Side-chain swaps in a nanobody against an anticodon-binding domain

The target was an actinomycete protein containing the anticodon-binding domain of a class I aminoacyl-tRNA synthetase. The site combined helices and loops, with arginines and lysines interspersed among glycines and nonpolar residues.

Target sequence: MAEFTQACVPWLTGPFPTEEERAERGYGITPPPWDADRYDPAVFAQVAELVQTRIAVLSEVPSYVDFLFTDEPVIDEASWAKASKDAGILPDVIAALRELPSWDTESLKNTVVTVGEAHGLKLGKAQAPVRVAVTGRSVGLPLFESLEVLGRERTLRRLVRLSPDAA

The binder was a nanobody of 113 residues, which began as: EVQLVESGGGVVQPGGSLRLSCVASRIDSDDYDMAWYRQTPGNQRDWLATIDDDDKLYYADSVKGRFTVSRDNAKNTVYLQMNSLRPEDTALYYCRDLQDQYWGQGTLVTVSS

Here is the predicted structure of the unmutated complex.
Amino acid sequence: MAEFTQACVPWLTGPFPTEEERAERGYGITPPPWDADRYDPAVFAQVAELVQTRIAVLSEVPSYVDFLFTDEPVIDEASWAKASKDAGILPDVIAALRELPSWDTESLKNTVVTVGEAHGLKLGKAQAPVRVAVTGRSVGLPLFESLEVLGRERTLRRLVRLSPDAA
Amino acid sequence: EVQLVESGGGVVQPGGSLRLSCVASRIDSDDYDMAWYRQTPGNQRDWLATIDDDDKLYYADSVKGRFTVSRDNAKNTVYLQMNSLRPEDTALYYCRDLQDQYWGQGTLVTVSS
Repeated sequence: MAEFTQACVPWLTGPFPTEEERAERGYGITPPPWDADRYDPAVFAQVAELVQTRIAVLSEVPSYVDFLFTDEPVIDEASWAKASKDAGILPDVIAALRELPSWDTESLKNTVVTVGEAHGLKLGKAQAPVRVAVTGRSVGLPLFESLEVLGRERTLRRLVRLSPDAA
Repeated sequence: EVQLVESGGGVVQPGGSLRLSCVASRIDSDDYDMAWYRQTPGNQRDWLATIDDDDKLYYADSVKGRFTVSRDNAKNTVYLQMNSLRPEDTALYYCRDLQDQYWGQGTLVTVSS
């Protein structure tokens, strides 16, 4: 794990090739969407194993973790178009998460399961609007592990931004 | 802690058929986009087929017409029916949950005379 994390550092912090250098090489590393001072190696360490088991190449690493190091995710339009069909769940998810005593993977998952059931949704559909709101995309790392690492304040802020107006 | 377990691989002659199974645990697979991939030595895993959470089906051109993805929600299982098998179909076959991007362990298919 320490060796994997060390190998990821150039892809997470740079230095990154310029646009001209990428053009000359015939390929390039797209810089991550965060300033280097936003990267936190302690945060990355909490998800490193999840990232390692999902990537084929190191250049894929930034896209799995960008939501952890940016203020707001860029929302993929196609992902939200599908997920927004179930976004009516979000006010109840927000309310339940505000009341959650312990911010951990199991508690987060059980909360979304319970709210989903009240809306007639299984977990896959119930978590879809949550995932897009928090990460900007419909696919990625396991959601509830991601929410634990992201934290209560940032999670709730992102959910509120995409939640339909109350009543 | 999602687990995907593939089975049904084996040795078949060219032109033969096999059905692969992927049993999911800790998720309801009908509520997720589920996909099949394969990998030959020295190559990246290639996407083959997807059954999405609305039961729409998608196939790579290389297998269209020969392979069929389906699922049995009562058994929480996704299937890949493989017909008209060719030696180039020899590979390790994987099931994948596309939302959380979990992989199964793989099941080996060998097509040889």

All structures here were computed rather than measured, so every effect on binding is a prediction. Numbering ran sequentially along each chain, without an antibody scheme.

At the start, the binder's CDR1 lay against target K122, G124, K125 and Q127, its CDR2 reached K82 and K125, and its CDR3 met R54, Y64, R131, G140 and P142. Each mutant was made from the best design so far, called the reference, and compared with it.

Q101->E changed a CDR3 glutamine that rested against target R54 and Y64 and hydrogen-bonded to Y64. The mutant was predicted to be less able to bind the target, and was dropped. Glutamate kept the same local contacts, but binder D31 lost its contact with target G124 and its hydrogen bonds to the G124 and K125 backbone. No salt bridge formed with target R54, so the new charge may have paid the cost of shedding water without earning anything back.

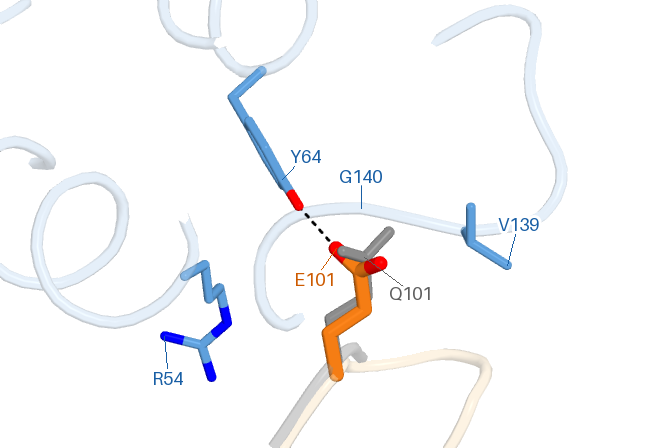
Q101->E, with the old side chain in gray, the new one in orange, and target R54, Y64, V139 and G140 in blue. Only one of the repeated predictions is pictured each time, with dashes for its possible hydrogen bonds; the discussion ignores those that don't recur across predictions.

Y58->K replaced a CDR2 tyrosine that had no lasting contact with the target. Recognition was expected to continue essentially unaltered, and the reference stayed. The lysine found no partner either, which suggested that this position lay outside the interface.

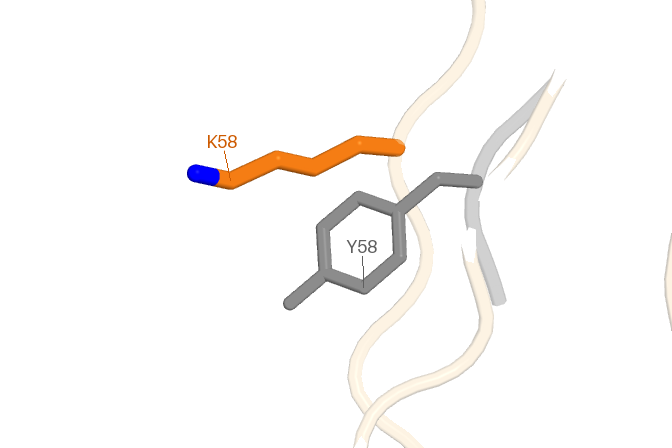
Y58->K, with no target residue near enough to draw.

D100->A altered a CDR3 aspartate that formed a salt bridge with target R131, lay against P142 and hydrogen-bonded through its backbone to R54. Predicted binding went far down against the reference, and the swap was discarded. The mutant could not be placed reliably on the target. Alanine has no carboxylate to offer an arginine, so loss of the salt bridge was the likely cause.

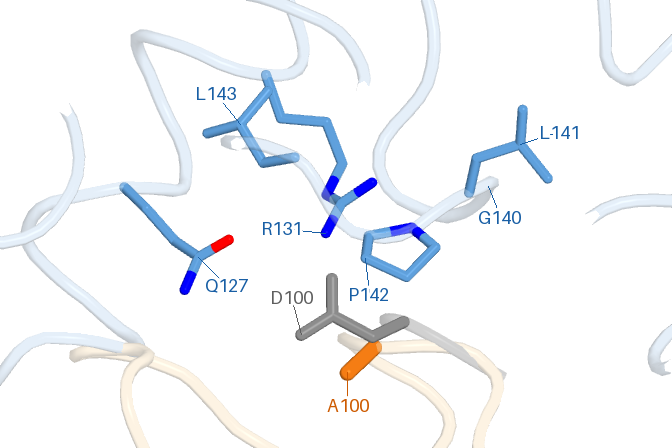
D100->A laid onto the reference pose, with target Q127, R131, G140, L141, P142 and L143.

D31->V + Q101->W changed two loops at once. Binder D31 had touched target K122, G124 and K125, with hydrogen bonds to the G124 and K125 backbone and a salt bridge to K125, while binder Q101 had met target R54 and Y64. The modelled grip loosened greatly, and neither swap was kept. No dependable binding arrangement emerged. Valine could not supply the aspartate's polar bonds and tryptophan may have been too bulky, but their effects could not be separated.

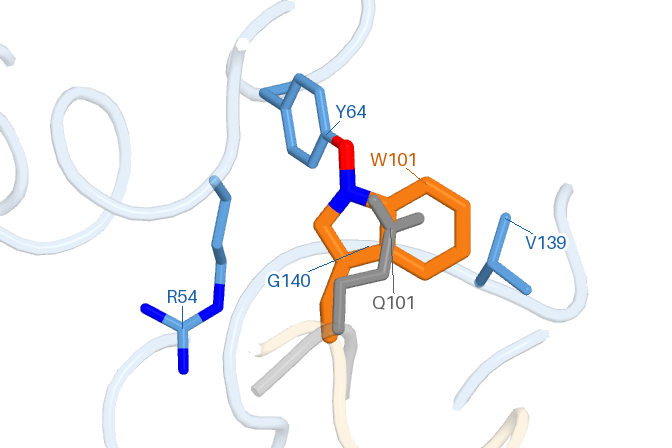
Q101->W beside target R54, Y64, V139 and G140.

D52->W replaced a CDR2 aspartate that only grazed target K82. With this swap, the binder was predicted to hold the target far less firmly, so the aspartate stayed. The mutant's position on the target was uncertain, and so faint an original contact did not explain the size of the loss. The large ring may have crowded its neighbours, or the charge may have mattered at a distance.

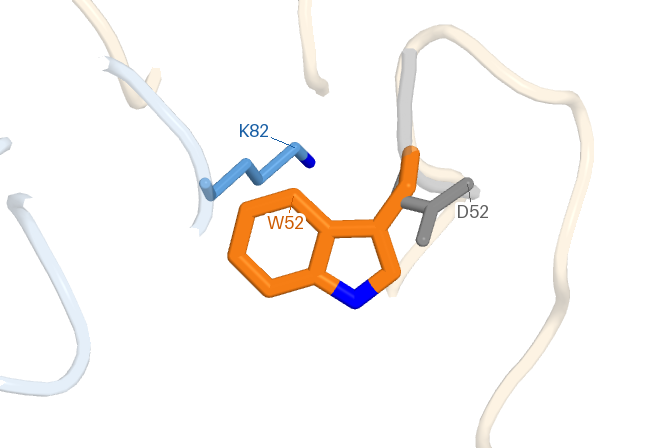
D52->W laid onto the reference pose, near target K82.

Q99->F changed a CDR3 glutamine whose link to the target was a backbone-to-backbone hydrogen bond with G140. The mutant was predicted to be better able to bind, and became the reference. Phenylalanine kept that bond, settled against target G124 and added a hydrogen bond from its backbone to R131. The backbone of binder Q101 also gained a bond to target R54. Glycine leaves the main chain exposed, so target G124 probably offered a good resting place for a flat ring.

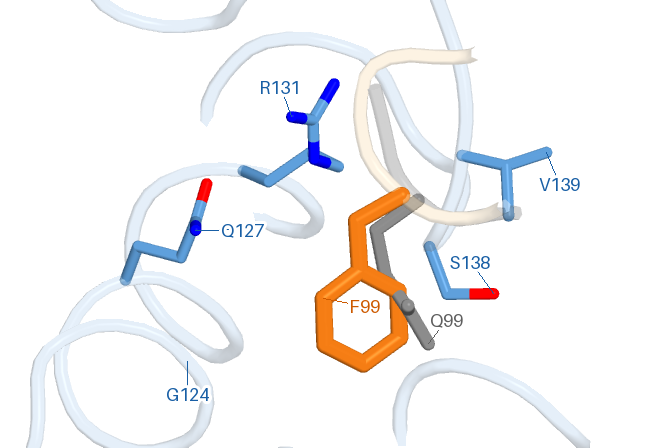
Q99->F among target G124, Q127, R131, S138 and V139.

D100->M replaced the aspartate that paired with target R131, touched P142 and hydrogen-bonded to R54 and, in this reference, to the L143 backbone. Recognition was expected to deteriorate sharply, and the swap was rejected. The modelling gave no trustworthy complex. Since both a short and a long nonpolar side chain had fared badly, this spot seemed to need the carboxylate's charge and hydrogen bonding.

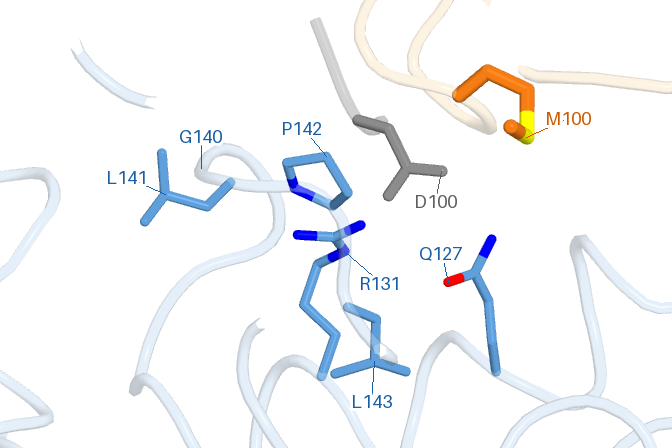
D100->M with target Q127, R131, G140, L141, P142 and L143.

Q101->S shortened a residue that lay against target R54, Y64 and V139, hydrogen-bonding to Y64 and, through its backbone, to R54. Computed binding went up, and this mutant, carrying F99 and S101, became the reference. Serine gave up the Y64 bond and the V139 contact, but bonded to the backbone of target G140 through both its hydroxyl and its own backbone. Binder W103 also gained a bond to the backbone of target R54. The small side chain probably let CDR3 sit closer to the target loop.

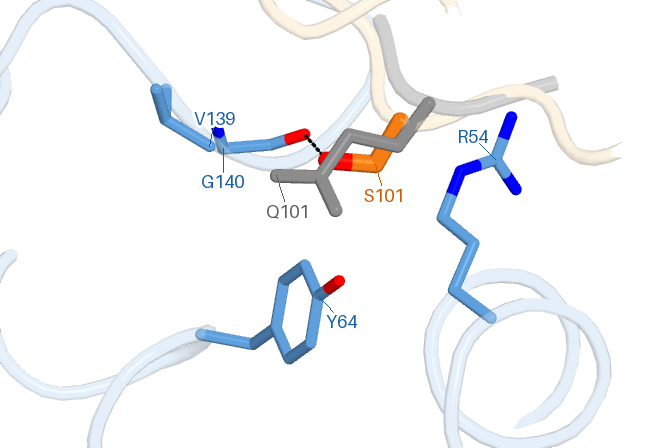
Q101->S beside target R54, Y64, V139 and G140.

Y102->D replaced a CDR3 tyrosine that leaned on target R54 and P142. The predicted grip loosened, and the tyrosine was retained. Aspartate made a salt bridge with target R54, but the ring's packing disappeared. Binder S101 lost its bond to target R54, and binder D31 traded its salt bridge with target K125 for a bond to the L123 backbone. A new charge pair was apparently worth less here than an aromatic surface.

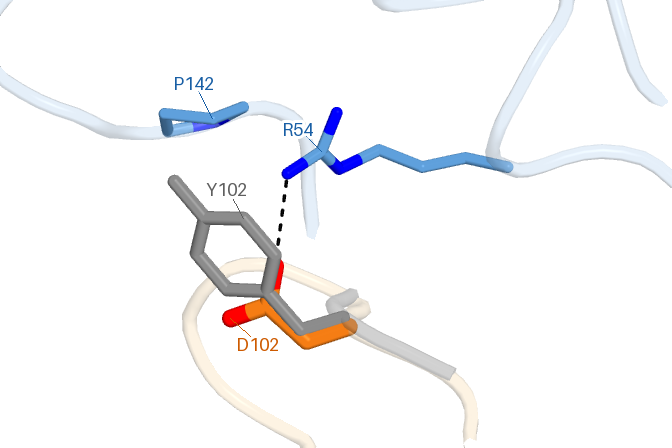
Y102->D next to target R54 and P142.

S101->N enlarged the serine that touched target R54 and Y64 and bonded to G140. With asparagine, the binder was computed to hold the target far less firmly, so serine stayed. The new residue reached target V139 and hydrogen-bonded to Y64, much as glutamine had, but lost the G140 bonds. Binder D28 also let go of target K122, and binder D31 lost its bond to target G124. This supported the idea that a small hydroxyl fitted the G140 backbone better than an amide did.

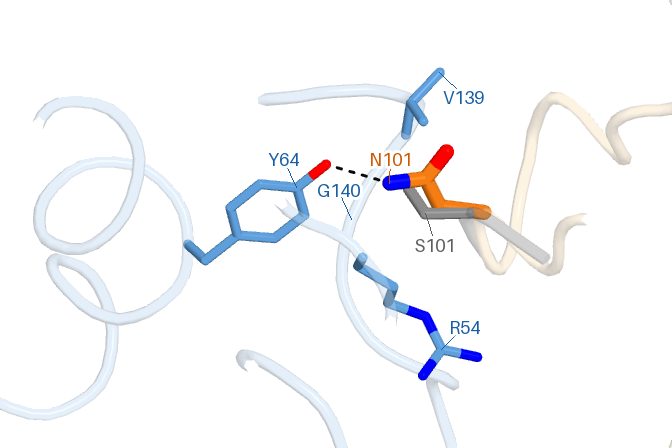
S101->N beside target R54, Y64, V139 and G140.

R96->Y + D100->E changed a CDR3 arginine that hydrogen-bonded to target Y64, along with the aspartate paired with target R131. The mutant was predicted to be far less able to bind, and was set aside. The binder shifted on the target. Its Y96 met target V139 and the G140 backbone, while its E100 merely brushed R54 and made no bridge to R131. Contacts appeared in the framework as others vanished from CDR1. Glutamate may have been too long for the aspartate's niche, although either swap could have driven the loss.

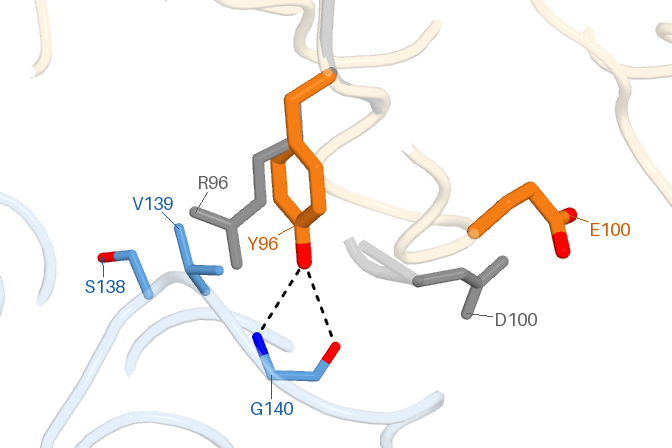
R96->Y + D100->E, with the old binder laid onto the new pose, near target S138, V139 and G140.

R96->S changed only the arginine that bonded to target Y64. Recognition was expected to deteriorate severely, and R96 was kept. Serine made no stable target contact. Binder D28 lost its packing against target K122, and binder D31 exchanged its K125 salt bridge for a bond to the target's L123 backbone. The loss seemed large for the missing Y64 bond, so the arginine may also have supported the shape of CDR3.

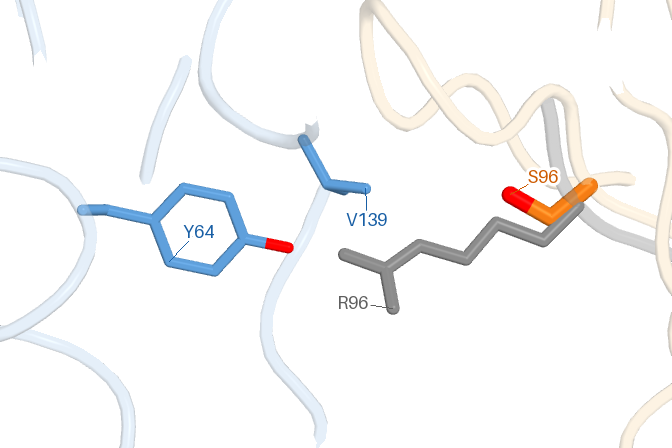
R96->S near target Y64 and V139.

Y102->Q put a neutral amide in place of the ring lying against target R54 and P142. Predicted binding fell far below the reference, which stayed as it was. Glutamine hydrogen-bonded to target R54 without reproducing the packing. Binder D31 and D53 lost bonds to target K125, and binder D100 lost its bond to target L143. Both polar replacements had engaged R54 and still done worse, which pointed to the ring as the useful feature.

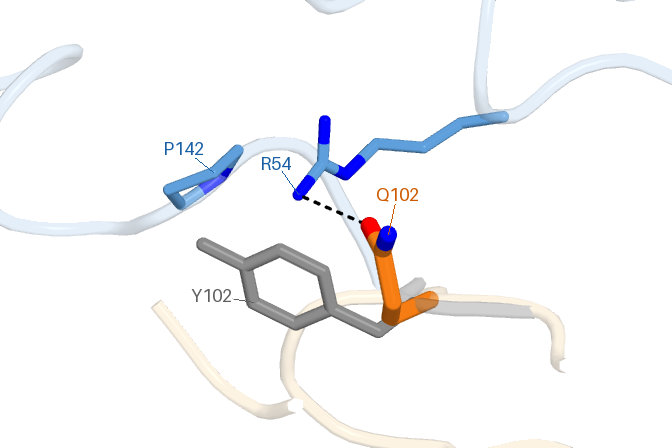
Y102->Q next to target R54 and P142.

S29->V + D53->I changed a CDR1 serine with no regular target contact and a CDR2 aspartate that formed salt bridges with target K82 and K125, also meeting K125 through packing and a backbone hydrogen bond. The modelled grip tightened, and both swaps entered the reference. V29 remained free of the target, while I53 lay against target G124 and K125. Binder R45 gained a salt bridge with target E60 and binder F99 reached target Q127, although CDR1 lost some contact with K122 and G124. Nonpolar packing may have outweighed the lost bridges because neighbouring binder aspartates could serve the lysines, but neither swap was tested alone.

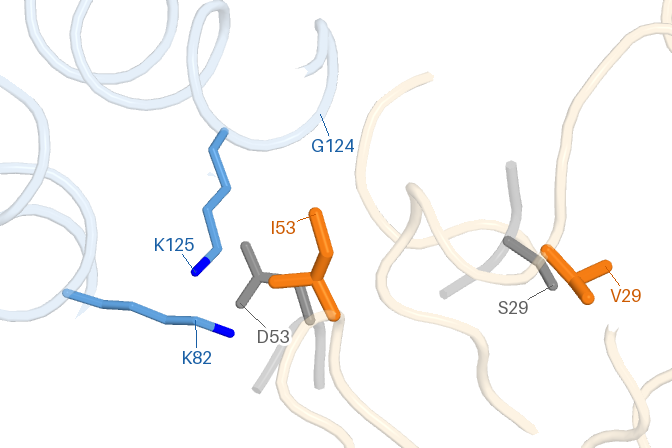
S29->V + D53->I, with target K82, G124 and K125.

I53->Y + F99->L changed two residues that rested on target G124. The isoleucine also touched target K125, and the phenylalanine touched Q127 and bonded through its backbone to R131 and G140. With these swaps, the binder was predicted to hold the target less firmly, and neither was adopted. Y53 lay against target K82, K125 and A128, while L99 kept the backbone bonds and moved its packing to target S138. CDR1 regained some contacts, but binder D54 lost a salt bridge with target K125. Both new side chains had left G124, a plausible cost that could not be assigned to either alone.

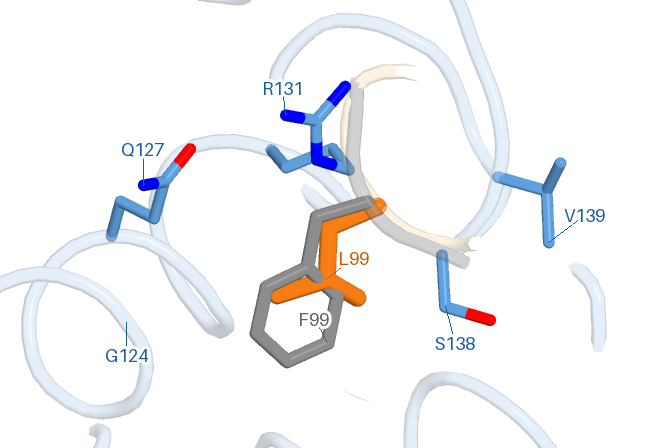
F99->L among target G124, Q127, R131, S138 and V139.

Y58->T replaced the CDR2 tyrosine that still made no consistent target contact. The mutant was predicted to be about as able to bind as the reference, which was retained. Threonine, like lysine before it, did not engage the target, as would be expected for a position away from the interface.

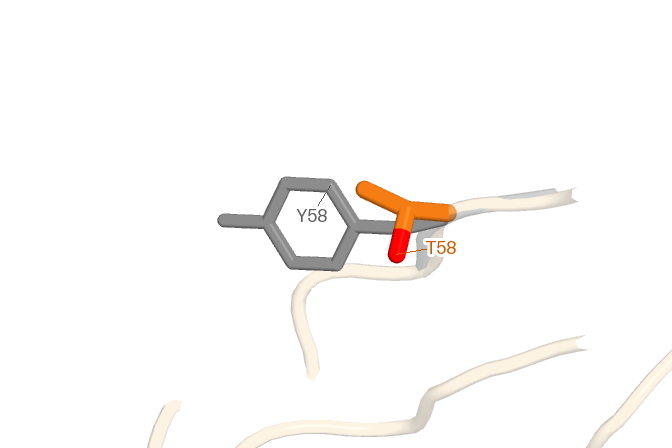
Y58->T, with no target residue near enough to draw.

The best design overall carried S29->V + D53->I + Q99->F + Q101->S. It was predicted to bind far better than the starting nanobody, and its interface was modelled with confidence.

Final sequence: EVQLVESGGGVVQPGGSLRLSCVASRIDVDDYDMAWYRQTPGNQRDWLATIDIDDKLYYADSVKGRFTVSRDNAKNTVYLQMNSLRPEDTALYYCRDLFDSYWGQGTLVTVSS

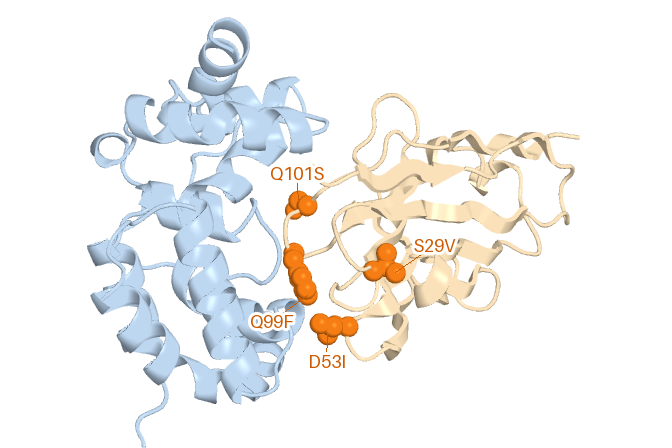
The whole final complex, with the target in pale blue, the binder in pale orange and the side chains that differ from the start as orange spheres.

The predictions favored a binder anchored through CDR3. They called for aspartate at 100 to pair with target R131 and bond to the L143 backbone, phenylalanine at 99 to cover target G124 and Q127, and a small serine at 101 to bond to the backbone of target G140. They also preferred a tyrosine ring at 102 against target R54, and arginine at 96 reaching target Y64. Around this core, binder aspartates 30, 33, 52 and 54 paired with target K122, K82 and K125, binder D31 bonded to target G124, and framework R45 and W103 engaged target E60 and R54. Isoleucine was favored at binder position 53, at least together with valine at 29, while position 58 tolerated both swaps tried.

The changes to avoid, by these predictions, were nonpolar residues at binder position 100, side chains larger than serine at 101, polar replacements for the ring at 102, serine at 96 and tryptophan at 52. Although the site was rich in positive charge, adding acids at 101 or 102 lowered predicted binding. The favored design combined well-placed aspartates with close packing and hydrogen bonds to the target's exposed backbone.